The target is a putative quinol monooxygenase from Solwaraspora sp. WMMD1047.

Target sequence: MAVRVVSNVTIEPEAVDEYLAYWRQRSGECRAEPGALQYQVFRSIEEPNEFALLELWSDQETYDAHWAAQRAIPDRPTFPRAPRSQGRDGIEFYEQRYYRLVDGRWVPADEQGDGER

Starting minibinder sequence: DDDDDVDDGDSSIEATADGVDVTIPASMSVDEALAIFLPQEESLVSVEGQVVPVNIKKTYRFR

Predicted structure:
Amino acid sequence: MAVRVVSNVTIEPEAVDEYLAYWRQRSGECRAEPGALQYQVFRSIEEPNEFALLELWSDQETYDAHWAAQRAIPDRPTFPRAPRSQGRDGIEFYEQRYYRLVDGRWVPADEQGDGER
Amino acid sequence: DDDDDVDDGDSSIEATADGVDVTIPASMSVDEALAIFLPQEESLVSVEGQVVPVNIKKTYRFR
């Protein structure tokens, strides 16, 4: 099952140019990783120091490998953060599962359908 | 994009027109969390026997 990842990051205005320079290069490296179906950095048109990263990975295994490799980068730069104008900074992960209600209990079901038909 | 300085996010459950939306902290086991939250969403009893999509959102927050 593909894993959708959304990050919201707000950078101190003075650090934005360095952030952009780094992520222009780094996002290209991430897109080349096994299982990376999408890896893009977006800049808010409303608040130029607010960014979003949209990622799509072919499965959880490829995402976990990416996360581990990223944490292992020596001297990985960090950028000072600022308060966000709306919403919250952080990382969101999305997946979908299927359940069936049977006699008042929720039991796992298959994605391909409601059990035939 | 990500750094190591994160905390778990909040939890919630909400019935929608096409299923159930569940938000849990990223460190939480999905199966464990669903066992807790799905029974609490009794408004879905009218879908007895139907396959219901459960949209799971896991979150971290940056410190």

All structures and binding effects described here come from prediction, not from measurement.

## Design 1

Mutating the binder from V to W at position 52 and Y to M at position 60 is predicted to weaken binding greatly. Both positions lie in the binder's third strand, which pairs with the target backbone, and their original side chains rest against target W106 and F93, respectively. The variant cannot be placed reliably. Tryptophan may crowd its site, or methionine may poorly replace an aromatic ring. The starting sequence remains the working design.

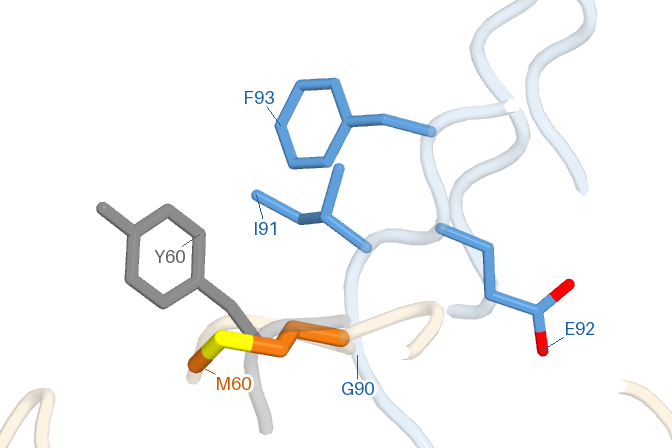
Y to M at position 60, overlaid on the earlier pose near target I91 and F93, with the old side chain gray, the new one orange and target residues blue. Throughout, dashed lines are the polar contacts of just the one model drawn; the text counts only contacts that most of the models share.

## Design 2

It seems from the prediction that E to L at position 48 with I to P at position 56, placed in the working design, is highly unfavorable to binding. Binder loop residue E48 hydrogen-bonds to the backbone of target D103, while strand residue I56 pairs with target E95. No dependable pose emerges. Leucine lacks a polar side chain and proline lacks a backbone NH, so either could break an attachment. Neither is kept.

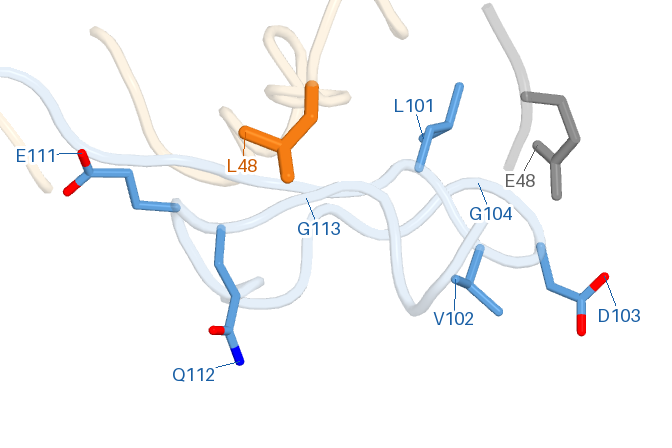
E to L at position 48, overlaid on the earlier pose near target L101, V102 and D103.

## Design 3

The modelled complex bearing V to L at position 54 and R to Q at position 61 is likely much looser than with the working design. In the binder strand, V54 pairs with target R97 and lies against Y99, while R61 sits beside the similarly charged target R88. The variant's pose is uncertain. Glutamine should ease that repulsion, so leucine's extra length is a plausible but untested cause. Both mutations are dropped.

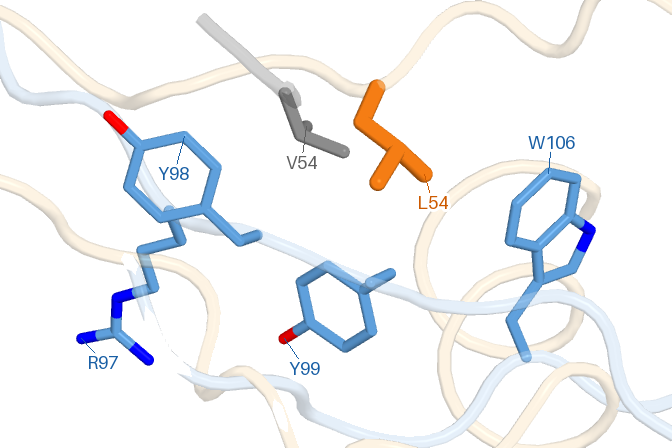
V to L at position 54, overlaid on the earlier pose near target R97, Y99 and W106.

## Design 4

Changing A to I at position 15 and P to A at position 39 gives a stronger predicted binder. Position 15, in the first strand, has no lasting target contact either way, and position 39, in the helix, loses only a glancing touch with target W106. Isoleucine favors strands and alanine favors helices, so a steadier fold may be responsible. Elsewhere, binder D1 gains packing on target Y63 and W67. This becomes the working design.

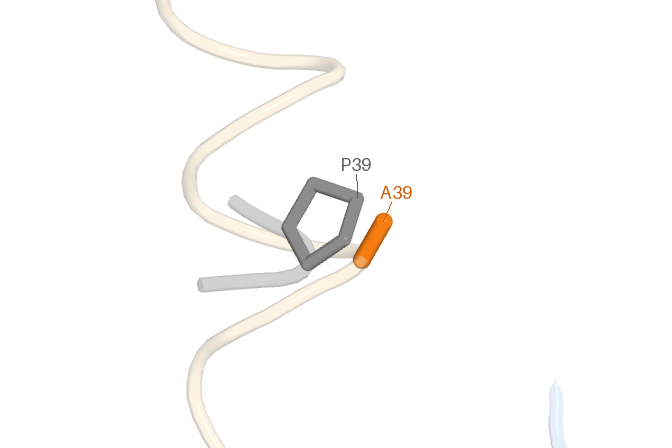
P to A at position 39, with the old binder overlaid on the new pose and no target residue close enough to draw.

## Design 5

The mutations D to N at position 31 and L to V at position 34 sharply weaken predicted binding. In the binder helix, position 31 trades a salt bridge with target R97 for hydrogen bonds to R97 and Y99, and position 34 shifts its packing from R97 to Y99. Binder D1 also loses hydrogen bonds to target Y39, E55 and Y63. A looser hold on R97 may contribute, but the causes cannot be separated. The working design stands.

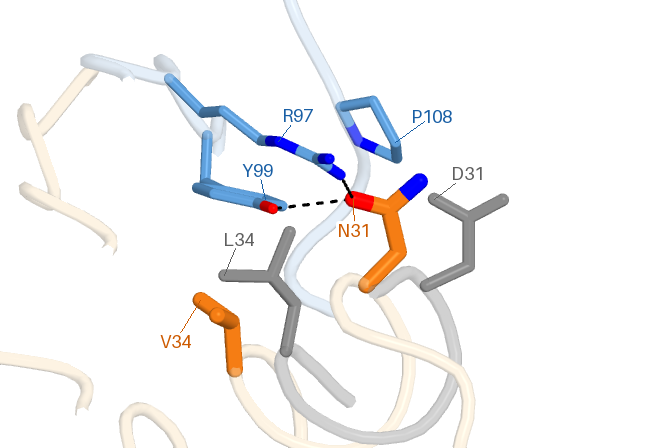
D to N at position 31 and L to V at position 34 near target R97, Y99 and P108, with the old binder overlaid on the new pose.

## Design 6

In the working design, V to P at position 30, G to A at position 49, V to T at position 52 and F to Y at position 62 together appear strongly unfavorable to predicted binding. Originally, binder V30 only grazes the target, G49 bonds through its backbone to target R100 and L101, V52 meets W106, and F62 nestles against R81 and I91. No reliable complex results. Alanine might strain the loop, or threonine suit W106 poorly, but no single cause is established. None is retained.

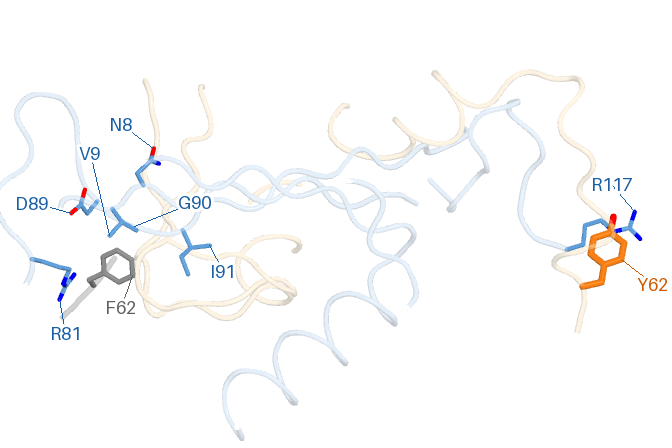
F to Y at position 62, overlaid on the earlier pose near target V9, R81 and I91.

## Design 7

With D to G at position 1 and K to R at position 58, the computed complex is likely about as tight as with the working design. Glycine gives up the binder terminus's hydrogen bonds, including those to target Y63, H66 and Q70. In the strand, arginine keeps the backbone pairing with target F93, packs against that residue and reaches Q60 with a hydrogen bond. The effects may cancel, or both may be small. Neither is carried forward.

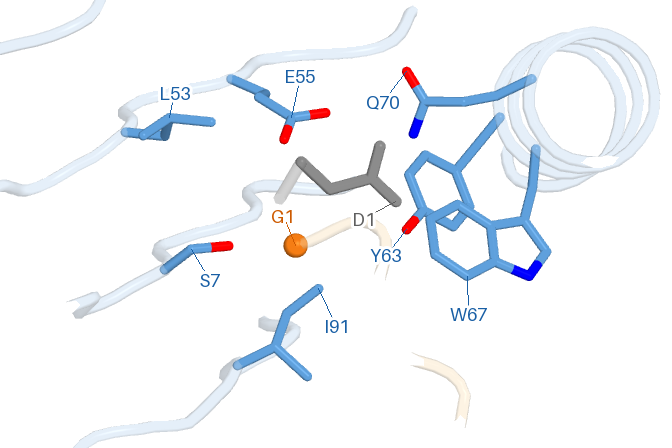
D to G at position 1, near target E55, Y63, W67 and Q70.

## Design 8

Changing K to Y at position 58 and R to D at position 61 leaves a much weaker predicted binder. Tyrosine adds packing on target F93 and E95, and aspartate turns a like-charge encounter with target R88 into a salt bridge. These apparent gains do not explain the result, although binder D2 and D4 lose contacts with target Y19, W23 and T78. The pair is discarded.

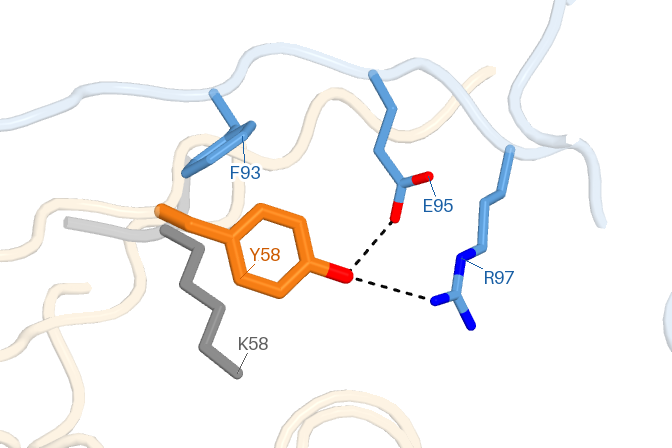
K to Y at position 58, near target F93, E95 and R97.

## Design 9

Combining D to E at position 18, D to T at position 21, D to N at position 31 and E to L at position 41 improves predicted binding. Positions 18 and 21 stay off the interface. Binder N31 replaces the salt bridge to target R97 with a hydrogen bond, so a charge there appears dispensable. Helix position 41, previously out of contact, now sets a leucine against target W106, a plausible hydrophobic gain. Binder D10 also forms a salt bridge with target R88. The set enters the working design, with credit unassigned.

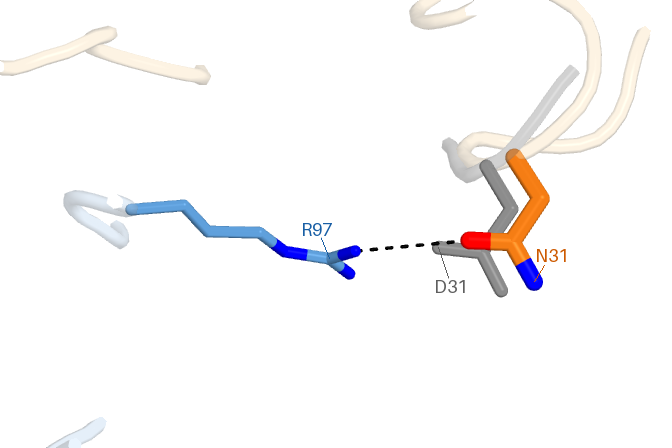
D to N at position 31, near target R97.

## Design 10

Placing R to K at position 61 and F to Y at position 62 in the working design seems inconsequential for predicted binding. Lysine still lies against target R88 but lacks the salt bridge that arginine now makes with target E92. Tyrosine preserves phenylalanine's packing on target R81, D89, G90 and I91, suggesting that either ring fits. The working design is unchanged.

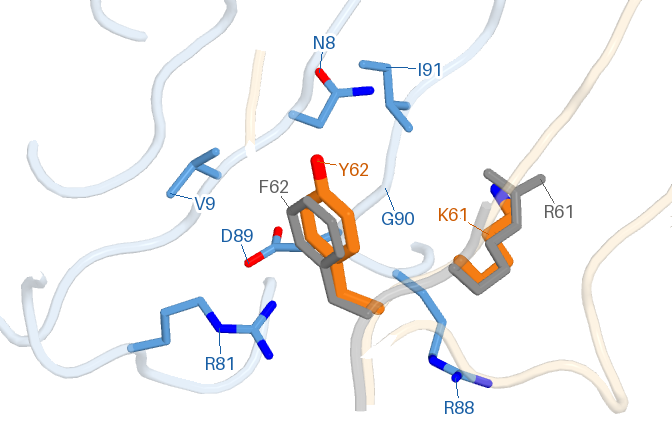
R to K at position 61 and F to Y at position 62, near target R81, R88 and I91.

## Design 11

The predicted complex bearing S to D at position 29 is likely no different in strength from that of the working design. This binder loop position makes no persistent target contact with either residue, so the added charge presumably has little to attract or repel. Serine stays.

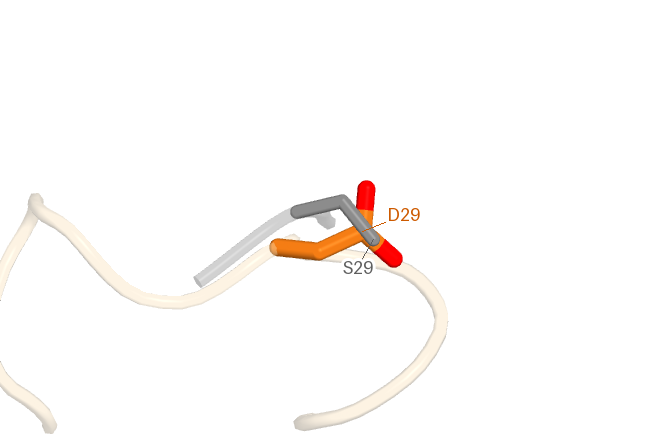
S to D at position 29, with no target residue close enough to draw.

## Design 12

Mutating S to D at position 46 makes for a stronger predicted binder. The loop serine just brushes target L101, and aspartate has no stable target contact, so the benefit is probably indirect. The binder helix gains contacts, with L34 on target Y99, E42 on L101 and the L38 backbone bonding to W106, while binder Q50 loses its own with L101 and W106. Aspartate may reshape the loop and help seat the helix. It joins the working design.

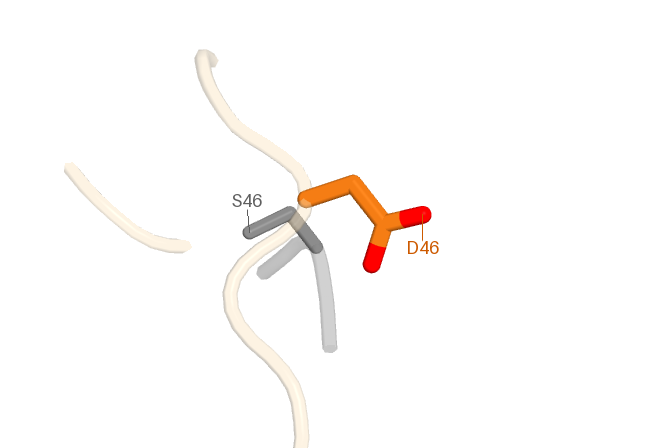
S to D at position 46, with no target residue close enough to draw.

## Design 13

Changing I to A at position 15 and T to V at position 59 is expected to weaken binding substantially. Position 15 remains away from the target, and strand position 59 contacts target E92 with either side chain, although binder K57 loses its packing there. Alanine may undo the fold stabilization inferred for design 4, or valine may suit the acidic E92 less well than threonine. Both are rejected.

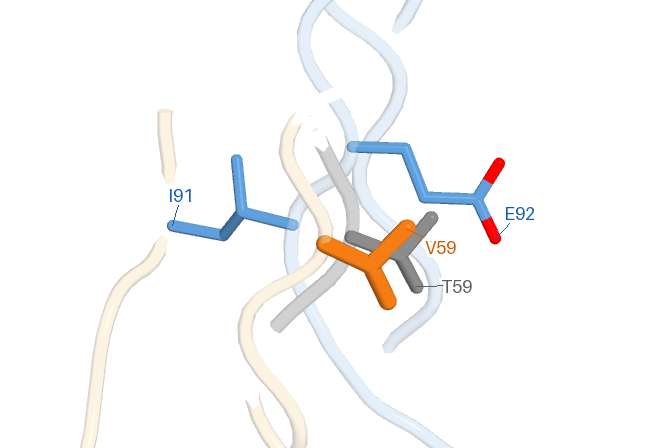
T to V at position 59, near target I91 and E92.

## Design 14

The model suggests that L to V at position 34 with K to R at position 58 is favorable to binding in the working design. Valine keeps the helix against target Y99 while releasing R97. Arginine retains the contacts with target F93 and adds a hydrogen bond to Q60, and binder E42 gains one to target W106. V34 also appears in the much weaker design 5 and R58 in the neutral design 7, so their value may depend on the surrounding sequence. Both are carried forward.

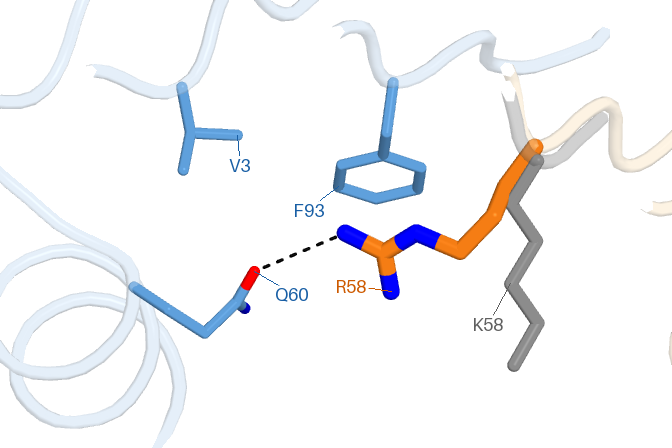
K to R at position 58, near target V3, Q60 and F93.

## Design 15

The computed complex with N to L at position 55 and I to F at position 56 is likely far looser than with the working design. Leucine forfeits the binder strand's hydrogen bond to target Q96. Phenylalanine keeps the backbone pairing with target E95 and the packing on R97, but no longer packs on E95. Binder N31 and G49 also lose hydrogen bonds to target R97 and R100, suggesting a wider disturbance. The working design is retained.

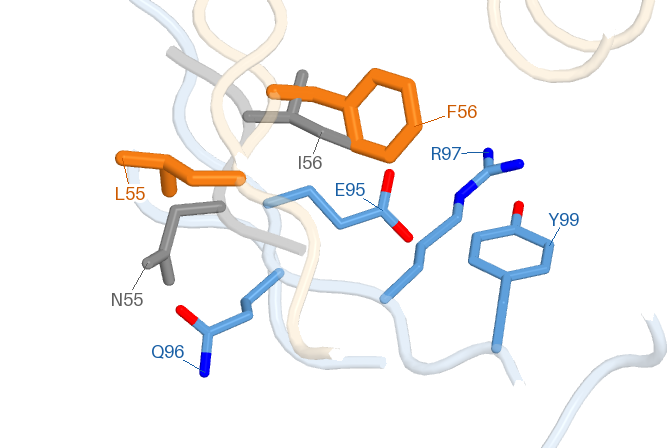
N to L at position 55 and I to F at position 56, near target E95, Q96 and R97.

## Design 16

The mutations V to I at position 34 and E to L at position 48 leave a far weaker predicted binder. Isoleucine reaches target R97 as well as Y99, but leucine loses glutamate's contact with target L101 and its hydrogen bond to the D103 backbone. Binder E42 and G49 also lose their bonds to target W106 and R100. The shared leucine in design 2 points toward position 48, though it is never tested alone. Neither mutation is kept.

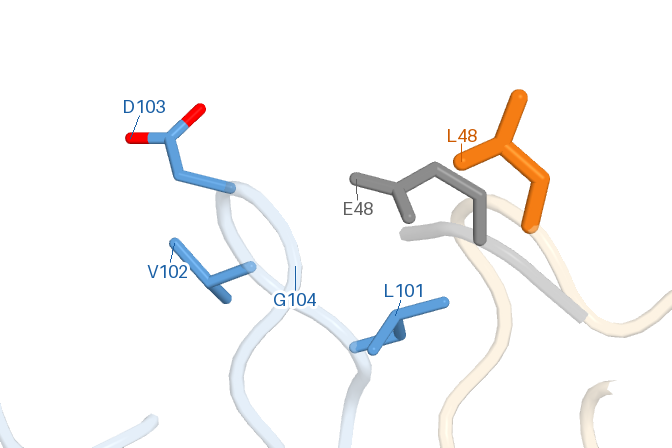
E to L at position 48, near target L101, V102 and D103.

## What the predictions favor

Design 14 is the best overall, with a confidently modelled interface and far stronger predicted binding than the start. It carries I15, E18, T21, N31, V34, A39, L41, D46 and R58.

Final sequence: DDDDDVDDGDSSIEITAEGVTVTIPASMSVNEAVAIFLAQLESLVDVEGQVVPVNIKRTYRFR

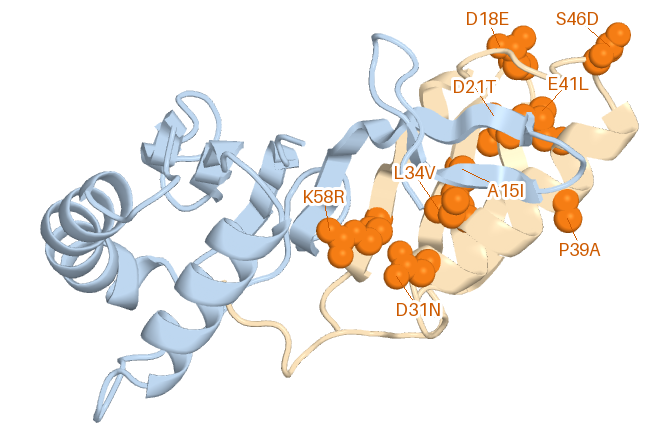
The final complex, with the target pale blue, the binder pale orange and side chains that differ from the start as orange spheres.

The predictions favor a binder strand whose positions 52, 54, 56, 58, 60 and 62 pair with the target backbone from Y99 to D89. They favor branched hydrophobic side chains at 52, 54 and 56, a polar residue at 55 for target Q96, arginine at 58 for Q60, and aromatic rings at 60 and 62 near I91.

Alongside this strand, the preferred helix places binder N31 on target R97, hydrophobic V34 and L38 on Y99, and E42 on W106. Binder E48 and G49 secure the target's R100 to D103 segment, and the acidic N-terminal tail meets target R71, R81 and R88. Residues without target contacts also appear to matter, notably binder D46 and possibly I15.

Judging from combined mutations, the changes to avoid are larger side chains at binder positions 52, 54 and 56, proline in the pairing strand, and leucine in place of the hydrogen-bonding residues at 48 and 55.